Design review of a nanobody against a putative pterin-4-alpha-carbinolamine dehydratase

The site on this putative pterin-4-alpha-carbinolamine dehydratase posed a problem of mixed chemistry. Its strands placed aromatic and aliphatic side chains among acidic and basic ones, and its loops added further charges and exposed backbone. A binder had to cover the nonpolar surface without leaving the neighboring polar groups short of partners. All structures described here, and all gains and losses in binding, were computational estimates rather than measurements.

Target sequence: MTEKLSDTARKTMLEPLFATGWEMVEGRDALKKSFNFKHFNAAFGWMTRVAMFAEKWDHHPEWFNVYNRVDVVLTTHDVGGLSTLDAKLARKMDGLAGLTGNS

Starting nanobody sequence: QLQLVESGGGLVQPGGSLRLSCAASGFTFPVSYSAWVRQPHGKGLEYIAQIDEITGKAYYSDSVKGRFTISRDNAKNTLYLQMNSLKPEDTAMYYCAKSGWTDSGYKTYKGQGTQVTVSS

Structure prediction before any mutation:
Amino acid sequence: MTEKLSDTARKTMLEPLFATGWEMVEGRDALKKSFNFKHFNAAFGWMTRVAMFAEKWDHHPEWFNVYNRVDVVLTTHDVGGLSTLDAKLARKMDGLAGLTGNS
Amino acid sequence: QLQLVESGGGLVQPGGSLRLSCAASGFTFPVSYSAWVRQPHGKGLEYIAQIDEITGKAYYSDSVKGRFTISRDNAKNTLYLQMNSLKPEDTAMYYCAKSGWTDSGYKTYKGQGTQVTVSS
């Protein structure tokens, strides 16, 4: 069911994400972004809201939290690279951080 | 001091085989992924094979699937790439890369590379 992004899908799905601060991980077919919040509670609250969607979609991020910063890496292990699920979760993360995709 | 040293490259005829090695040392953080990446002259990097260091599961690009095999020997901190049925299109500089979570974020380290040239 889940497939690695085609070359065409990469252009249409990843370019908007690059515009909101996502980057390719060097050496992996994966996306990364750092999110900064005003304090720990804001960061952790955002993580818990993200976690609800991650569980609903059975698609979970690699992430690291120190204080108000959350560093995120997204990839789909089953296909060895980026899939539409990564793009979907990335957009949800942006939306939850800004409530409307503000960043 | 972090080091990745690739070896095993060279000149080979089409249809031939090579085995690349990548010796790793000095990593003080848990490596989560290891990969082989290639760069044909004048072109961008192409991810060709990777291995999840936790599960041991390997993944390949369509361009090399069925011809190349990534493997590792964790006791020797060495990553391998067995390349079979080589084509002129496989000519490139080959790099190993290792990445993982550090206290300053997710970081990737790449060696200096080993040249593979496939020609008659």

Numbering ran sequentially along each chain, with no antibody scheme. At the start, binder W101 lay against the target's strands, Y106 reached both strand and loop, and Y33, Y47, Q50, D52, Y59 and T108 met the loops. Each step mutated the template, meaning the best binder so far, and mutations were carried forward only when their variant replaced it.

The first step changed Y to F at positions 59 and 106. Y59 had touched target H77, V79 and G80 and hydrogen-bonded to the H77 backbone, while Y106 had touched target V25, R28 and V73 and hydrogen-bonded to R28. With both mutations, predicted binding came out weaker than for the template. No reliable pose emerged. The missing hydroxyls were the likely cause, though their contributions could not be separated.

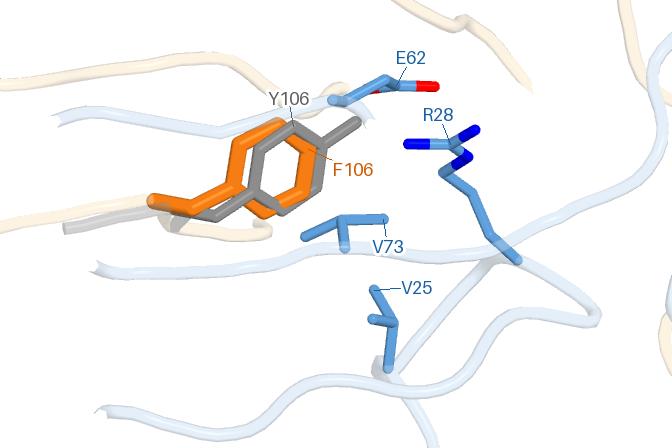
Y to F at position 106, overlaid on the earlier pose, with the old side chain gray, the new one orange, and target V25, R28, E62 and V73 blue. In every panel, a dashed line is a polar contact in that particular model; the text counts only contacts that most of the models share.

Next came W to K at position 101 and T to I at position 102. W101 had covered target E62, W63, F64, D71, V72 and V73, with a hydrogen bond to E62, and T102 had grazed F64. Introducing the pair was predicted to weaken binding. The variant could not be placed with confidence. Despite the nearby acids, lysine may have been a poor substitute for a broad ring.

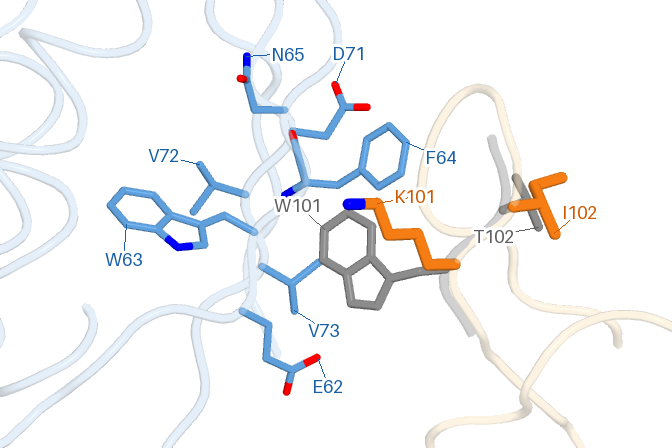
W to K at position 101 and T to I at position 102, overlaid on the earlier pose near target E62, F64 and D71.

Y to H at position 33 was then paired with W to F at position 101. Y33 had rested against target R28 and H77, hydrogen-bonding to the latter, and W101 had lain across the strands. This variant was expected to bind more avidly than the template, and replaced it. H33 touched only target R28. F101 kept the strand contacts apart from V72 and the hydrogen bond to E62, and binder Y106 gained a backbone hydrogen bond to target K32. Smaller rings may have let the surfaces settle together, but neither mutation could be credited alone.

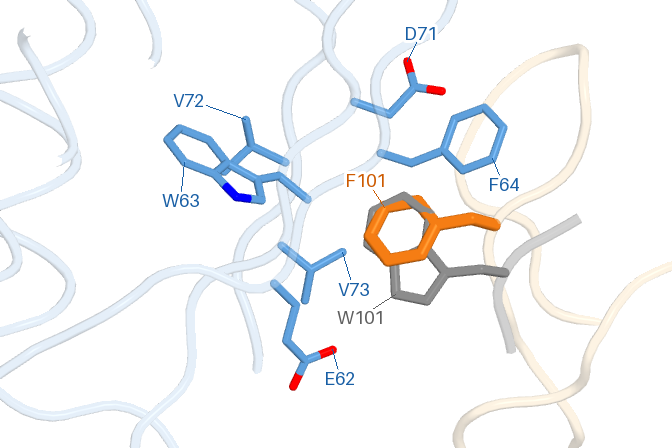
W to F at position 101, with target E62, W63, F64, D71, V72 and V73.

The following step changed Y to T at position 106, where tyrosine had contacted target V25, K32 and V73 and hydrogen-bonded to R28. With threonine, computed binding came out far weaker than for the template. The pose was uncertain, but threonine was probably too short to cover the valines or bring its hydroxyl to the arginine.

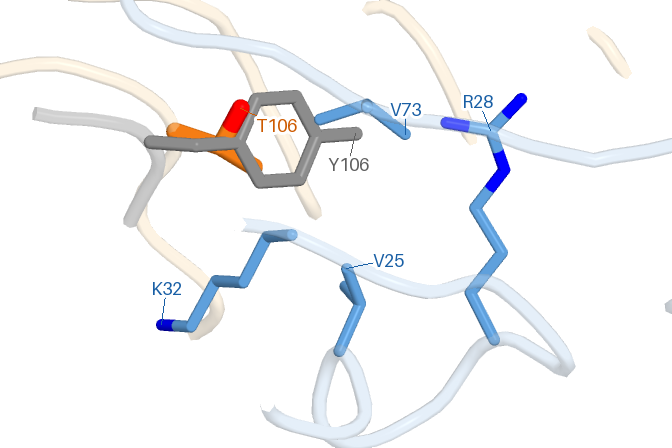
Y to T at position 106, with target V25, R28, K32 and V73.

Y to W at position 106 came with T to Y at position 108. Y106 had spanned target V25, R28, K32 and V73, and T108 had leaned on target E26 and hydrogen-bonded to its backbone. Introducing both was predicted to weaken binding greatly. No dependable arrangement was found, and either larger side chain might have crowded the target loop.

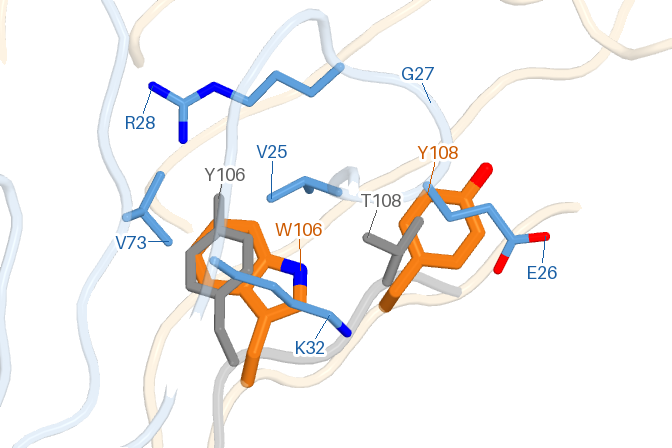
Y to W at position 106 and T to Y at position 108, near target V25, E26, R28 and V73.

Another step combined F to L at position 101 with G to K at position 105. F101 had covered target E62, W63, F64, D71 and V73, whereas G105 had only brushed R69 and D71. The variant was expected to bind far less avidly than the template. Its placement was unresolved. Losing the flat ring, adding bulk at the glycine, or both could have been responsible.

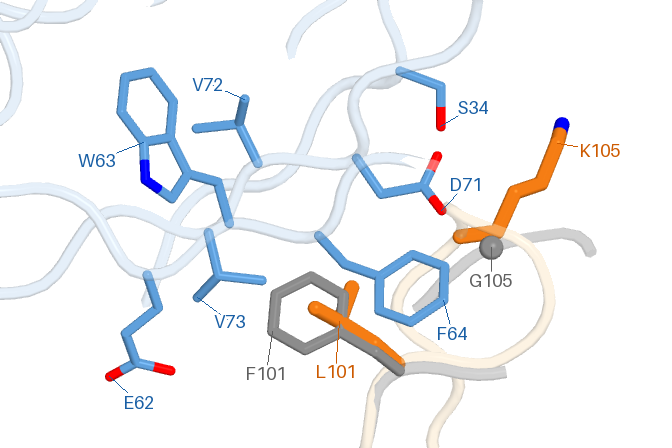
F to L at position 101 and G to K at position 105, overlaid on the earlier pose near target S34, F64 and D71.

F to L at position 101 was also tried with Q to V at position 50. F101 had sat on the strands, and Q50 had hydrogen-bonded to the backbone of target G80. With this pair, modelled binding came out far weaker than for the template. There was no trustworthy pose. Suspicion fell on the leucine shared with the previous step, although a valine side chain could not have replaced glutamine's hydrogen bond either.

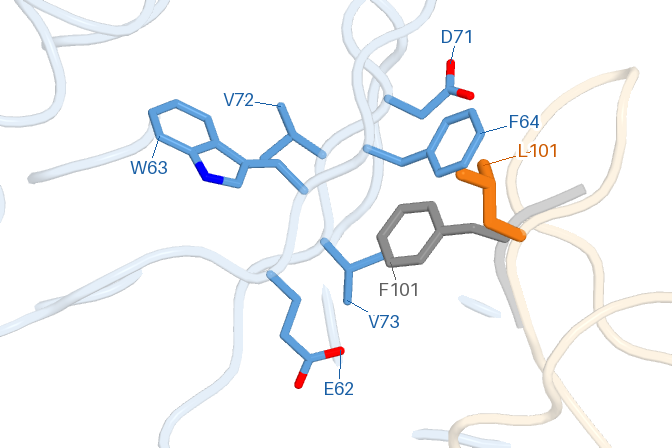
F to L at position 101, overlaid on the earlier pose near target W63, F64 and V73.

Y to D at position 106 replaced the ring that had lain against target V25, K32 and V73 and bonded to R28. Introducing aspartate was predicted to weaken binding sharply. The complex was poorly defined. A negative charge near the target's basic residues apparently could not make up for tyrosine's reach and nonpolar surface.

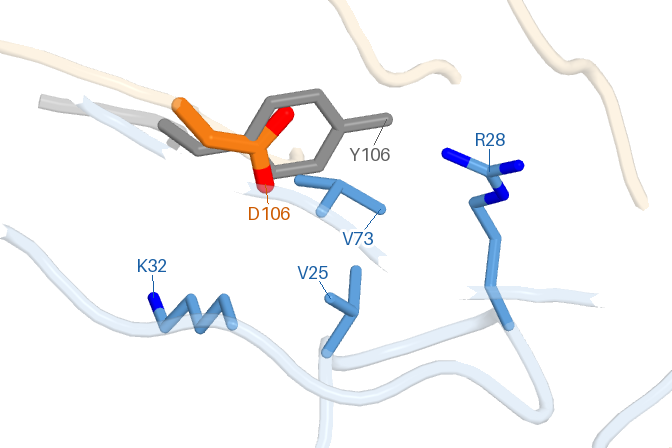
Y to D at position 106, with target V25, R28, K32 and V73.

T to A at position 102 was combined with G to R at position 105. Both old residues had lightly touched target R69 and D71, and T102 also F64. The variant was expected to bind less avidly than the template. A102 made no lasting contact, while R105 formed a salt bridge with target D71 but pressed against the like-charged R69. Binder S104 gained contact with target F64 and a backbone hydrogen bond to R69, but binder D103 and Y106 lost their backbone bonds to target R69 and K32. Repulsion and rearrangement may have outweighed the salt bridge.

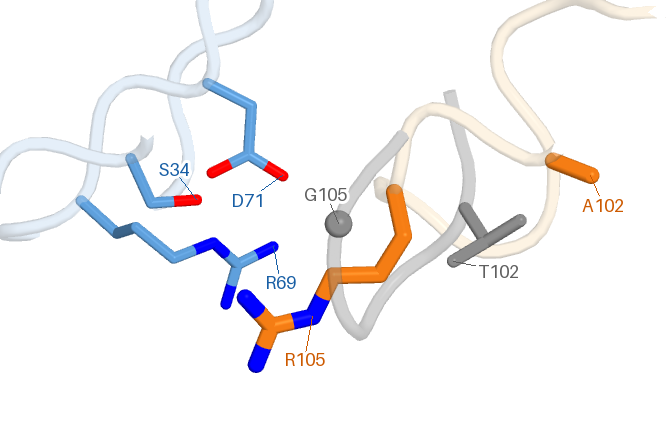
G to R at position 105 and T to A at position 102, with target S34, R69 and D71.

F to Y at position 101 added a hydroxyl to the ring covering target E62, W63, F64, D71 and V73. With tyrosine, predicted binding came out weaker than for the template. The ring lost contact with E62 and V73. Binder Y59 also lost its hydrogen bond to the target H77 backbone, although binder Y47 gained contact with target D29. Accommodating the hydroxyl probably shifted the ring on the strands.

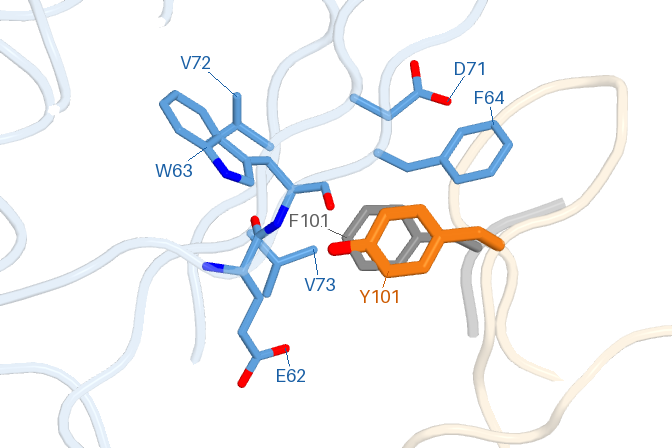
F to Y at position 101, with target E62, W63, F64, D71 and V73.

The next mutation was G to W at position 105, where glycine had skimmed target R69 and D71. Introducing tryptophan was predicted to weaken binding severely. No convincing pose resulted. There may have been little room beside the strands, or the binder loop may have needed glycine's backbone freedom.

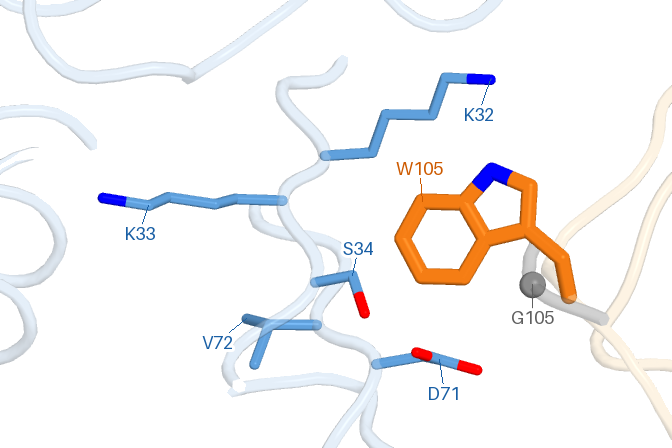
G to W at position 105, with target K32, K33, S34, D71 and V72.

H to Y at position 33 accompanied Y to T at position 59. H33 had touched target R28, and Y59 had lain on target H77 and G80, bonding to the H77 backbone. The variant was expected to bind less avidly than the template. Y33 still met R28, but T59 scarcely reached its loop and made no hydrogen bond, which suggested the shortening at position 59 as the likelier cause.

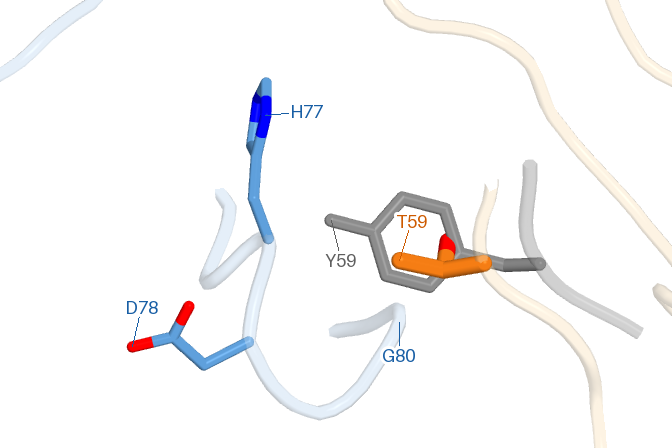
Y to T at position 59, with target H77, D78 and G80.

D to R at position 103 reversed the charge of a residue whose backbone had hydrogen-bonded to target R69. With arginine, computed binding came out stronger, and this variant became the template. The backbone bond persisted, while binder Y106 lost its backbone bond to target K32. The contacts did not explain the gain, though longer-range attraction to the target's acidic residues was possible.

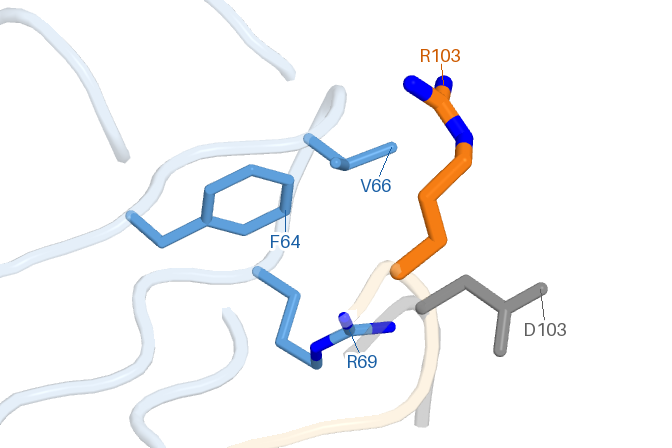
D to R at position 103, with target F64, V66 and R69.

Y to P at position 106 followed. In this template, tyrosine had contacted target V25 and V73 and hydrogen-bonded to R28. Introducing proline was predicted to weaken binding greatly. The binder had no well-defined position. Proline offered neither an aromatic face nor a hydroxyl, and may also have distorted the backbone.

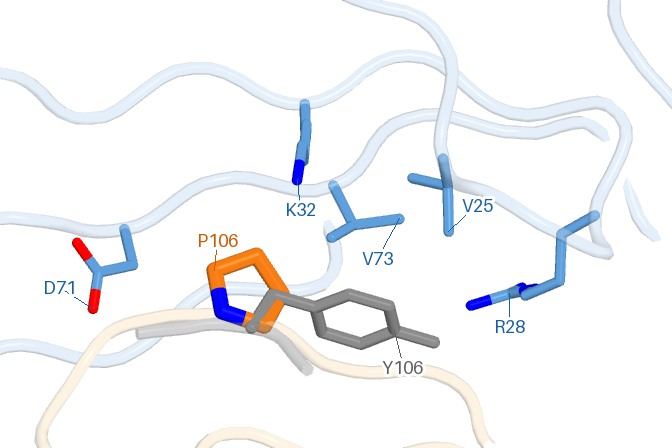
Y to P at position 106, with target V25, R28, K32, D71 and V73.

K to N at position 57 was paired with F to R at position 101. K57 had grazed target D78, and F101 had covered the strand patch around target W63, F64 and V73. The variant was expected to bind far less avidly than the template. Its pose was unreliable. Since K57 had made so little contact, exchanging the ring for a charged chain seemed the more probable cause.

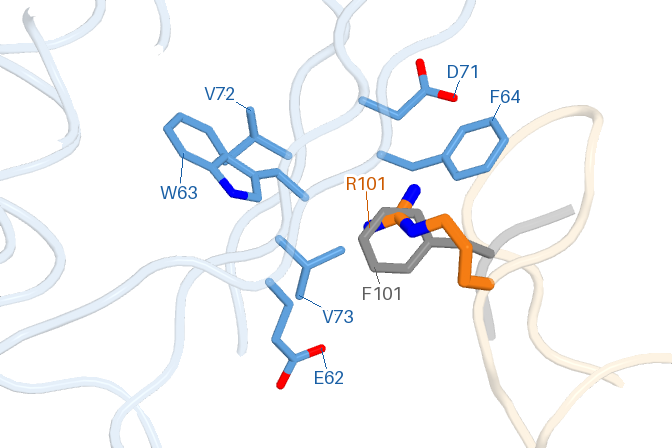
F to R at position 101, with target E62, W63, F64, D71 and V73.

A to G at position 35 came with T to V at position 108. A35 had just reached target G27, and T108 had touched target E26 and bonded to its backbone. With these mutations, modelled binding came out weaker than for the template. G35 had no stable contact, and V108 only brushed target V25 and E26. Binder V37 and L45 picked up target G27 and E26 respectively, but binder Q50 lost its bond to target G80. Valine resembles threonine in shape, so the absent hydroxyl plausibly contributed.

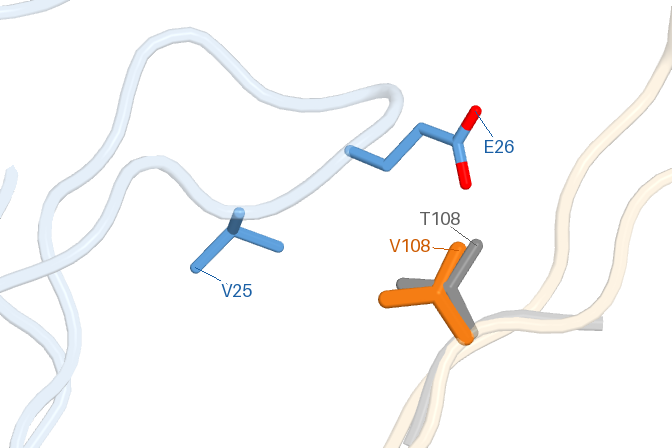
T to V at position 108, with target V25 and E26.

Y to M at position 106 put a flexible nonpolar chain where tyrosine had met target V25, R28 and V73. Introducing methionine was predicted to weaken binding sharply. No pose could be assigned with confidence. Hydrophobic character alone seemed insufficient at this position.

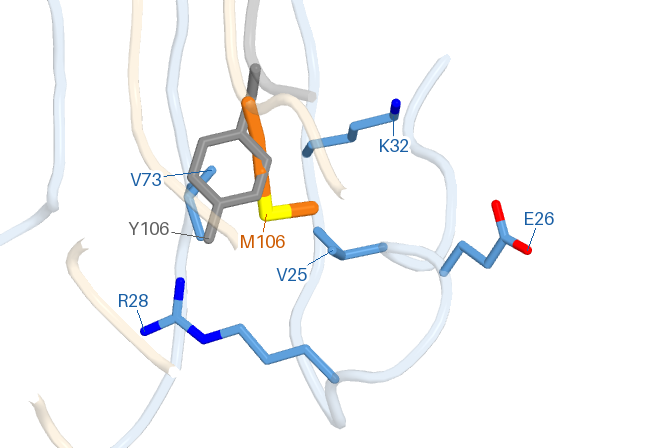
Y to M at position 106, overlaid on the earlier pose near target V25, R28 and V73.

H to E at position 33 was combined with F to W at position 101. H33 had rested on target R28, and F101 on the strands. The variant was expected to bind far less avidly than the template. Its geometry remained uncertain. Tryptophan had fitted the starting design, which cast suspicion on glutamate despite the nearby arginine, but the larger ring could also have contributed.

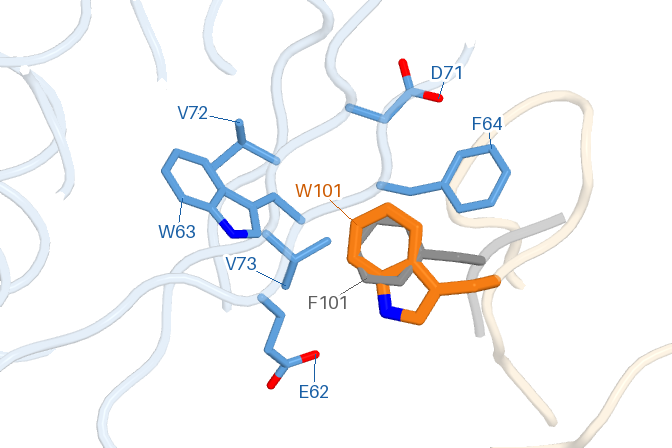
F to W at position 101, with target E62, W63, F64, D71 and V73.

P to S at position 30 was joined by T to S at position 108. P30 had made no persistent contact, while T108 had touched target E26 and bonded to its backbone. With both serines, predicted binding came out far stronger, and the variant became the template. S30 still made no lasting contact, and S108 preserved threonine's interactions. Binder H33 gained a hydrogen bond to target R28, binder Y59 gained one to the target V79 backbone, and binder V37 met target G27. Removing a methyl group or relaxing the proline's loop may have allowed closer seating, but neither was tested alone.

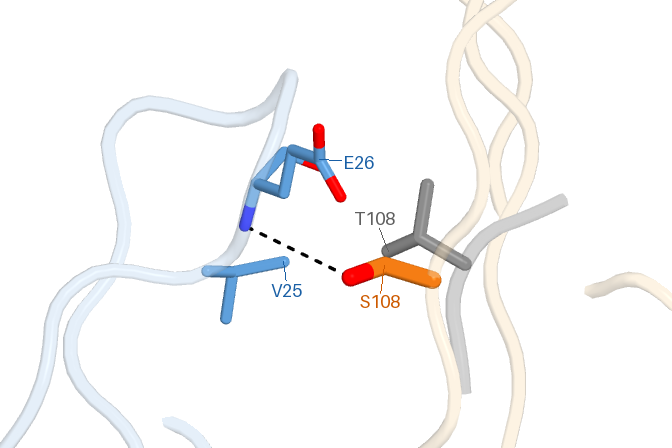
T to S at position 108, with target V25 and E26.

That variant was the best overall, with a confidently modelled interface and far stronger predicted binding than the start. It carried the new residues S30, H33, F101, R103 and S108.

Final nanobody sequence: QLQLVESGGGLVQPGGSLRLSCAASGFTFSVSHSAWVRQPHGKGLEYIAQIDEITGKAYYSDSVKGRFTISRDNAKNTLYLQMNSLKPEDTAMYYCAKSGFTRSGYKSYKGQGTQVTVSS

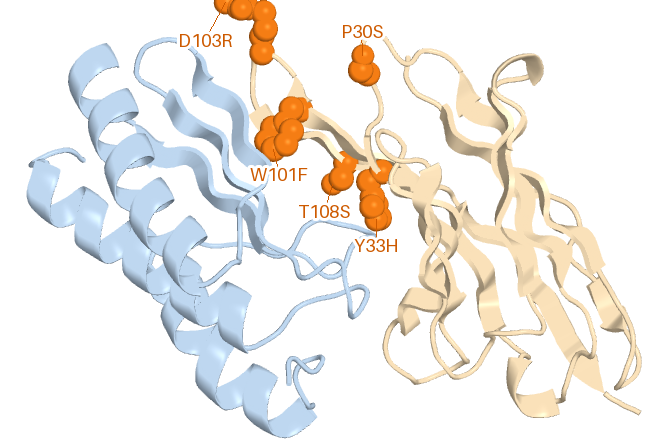
The whole final complex, with the target pale blue, the binder pale orange, and side chains that differ from the start as orange spheres.

The predictions favored an interface built around binder F101 and Y106. Position 101 was best served by a plain aromatic ring over target E62, W63, F64, D71 and V73. Position 106 called for tyrosine, covering target V25 and V73 while hydrogen-bonding to R28. Along that same target loop, the favored binder had a small hydroxyl side chain at position 108 for the E26 backbone and histidine at position 33 for R28, supported by binder V37, Y47, A97 and K110. Binder Q50 and Y59 held the backbone of target G80 and V79. Arginine was preferred to aspartate at position 103, and serine at position 30 accompanied a large gain, both without a clear role for the side chain.

The predictions argued against replacing Y106, adding a hydroxyl to F101 or putting bulk at G105. Less directly, since the evidence came from paired mutations, they disfavored aliphatic or basic residues at position 101, glutamate at position 33, shortening Y59, and valine or tyrosine at position 108. They gave no support to trading a well-seated ring for a charge merely because the target offered an opposite charge nearby.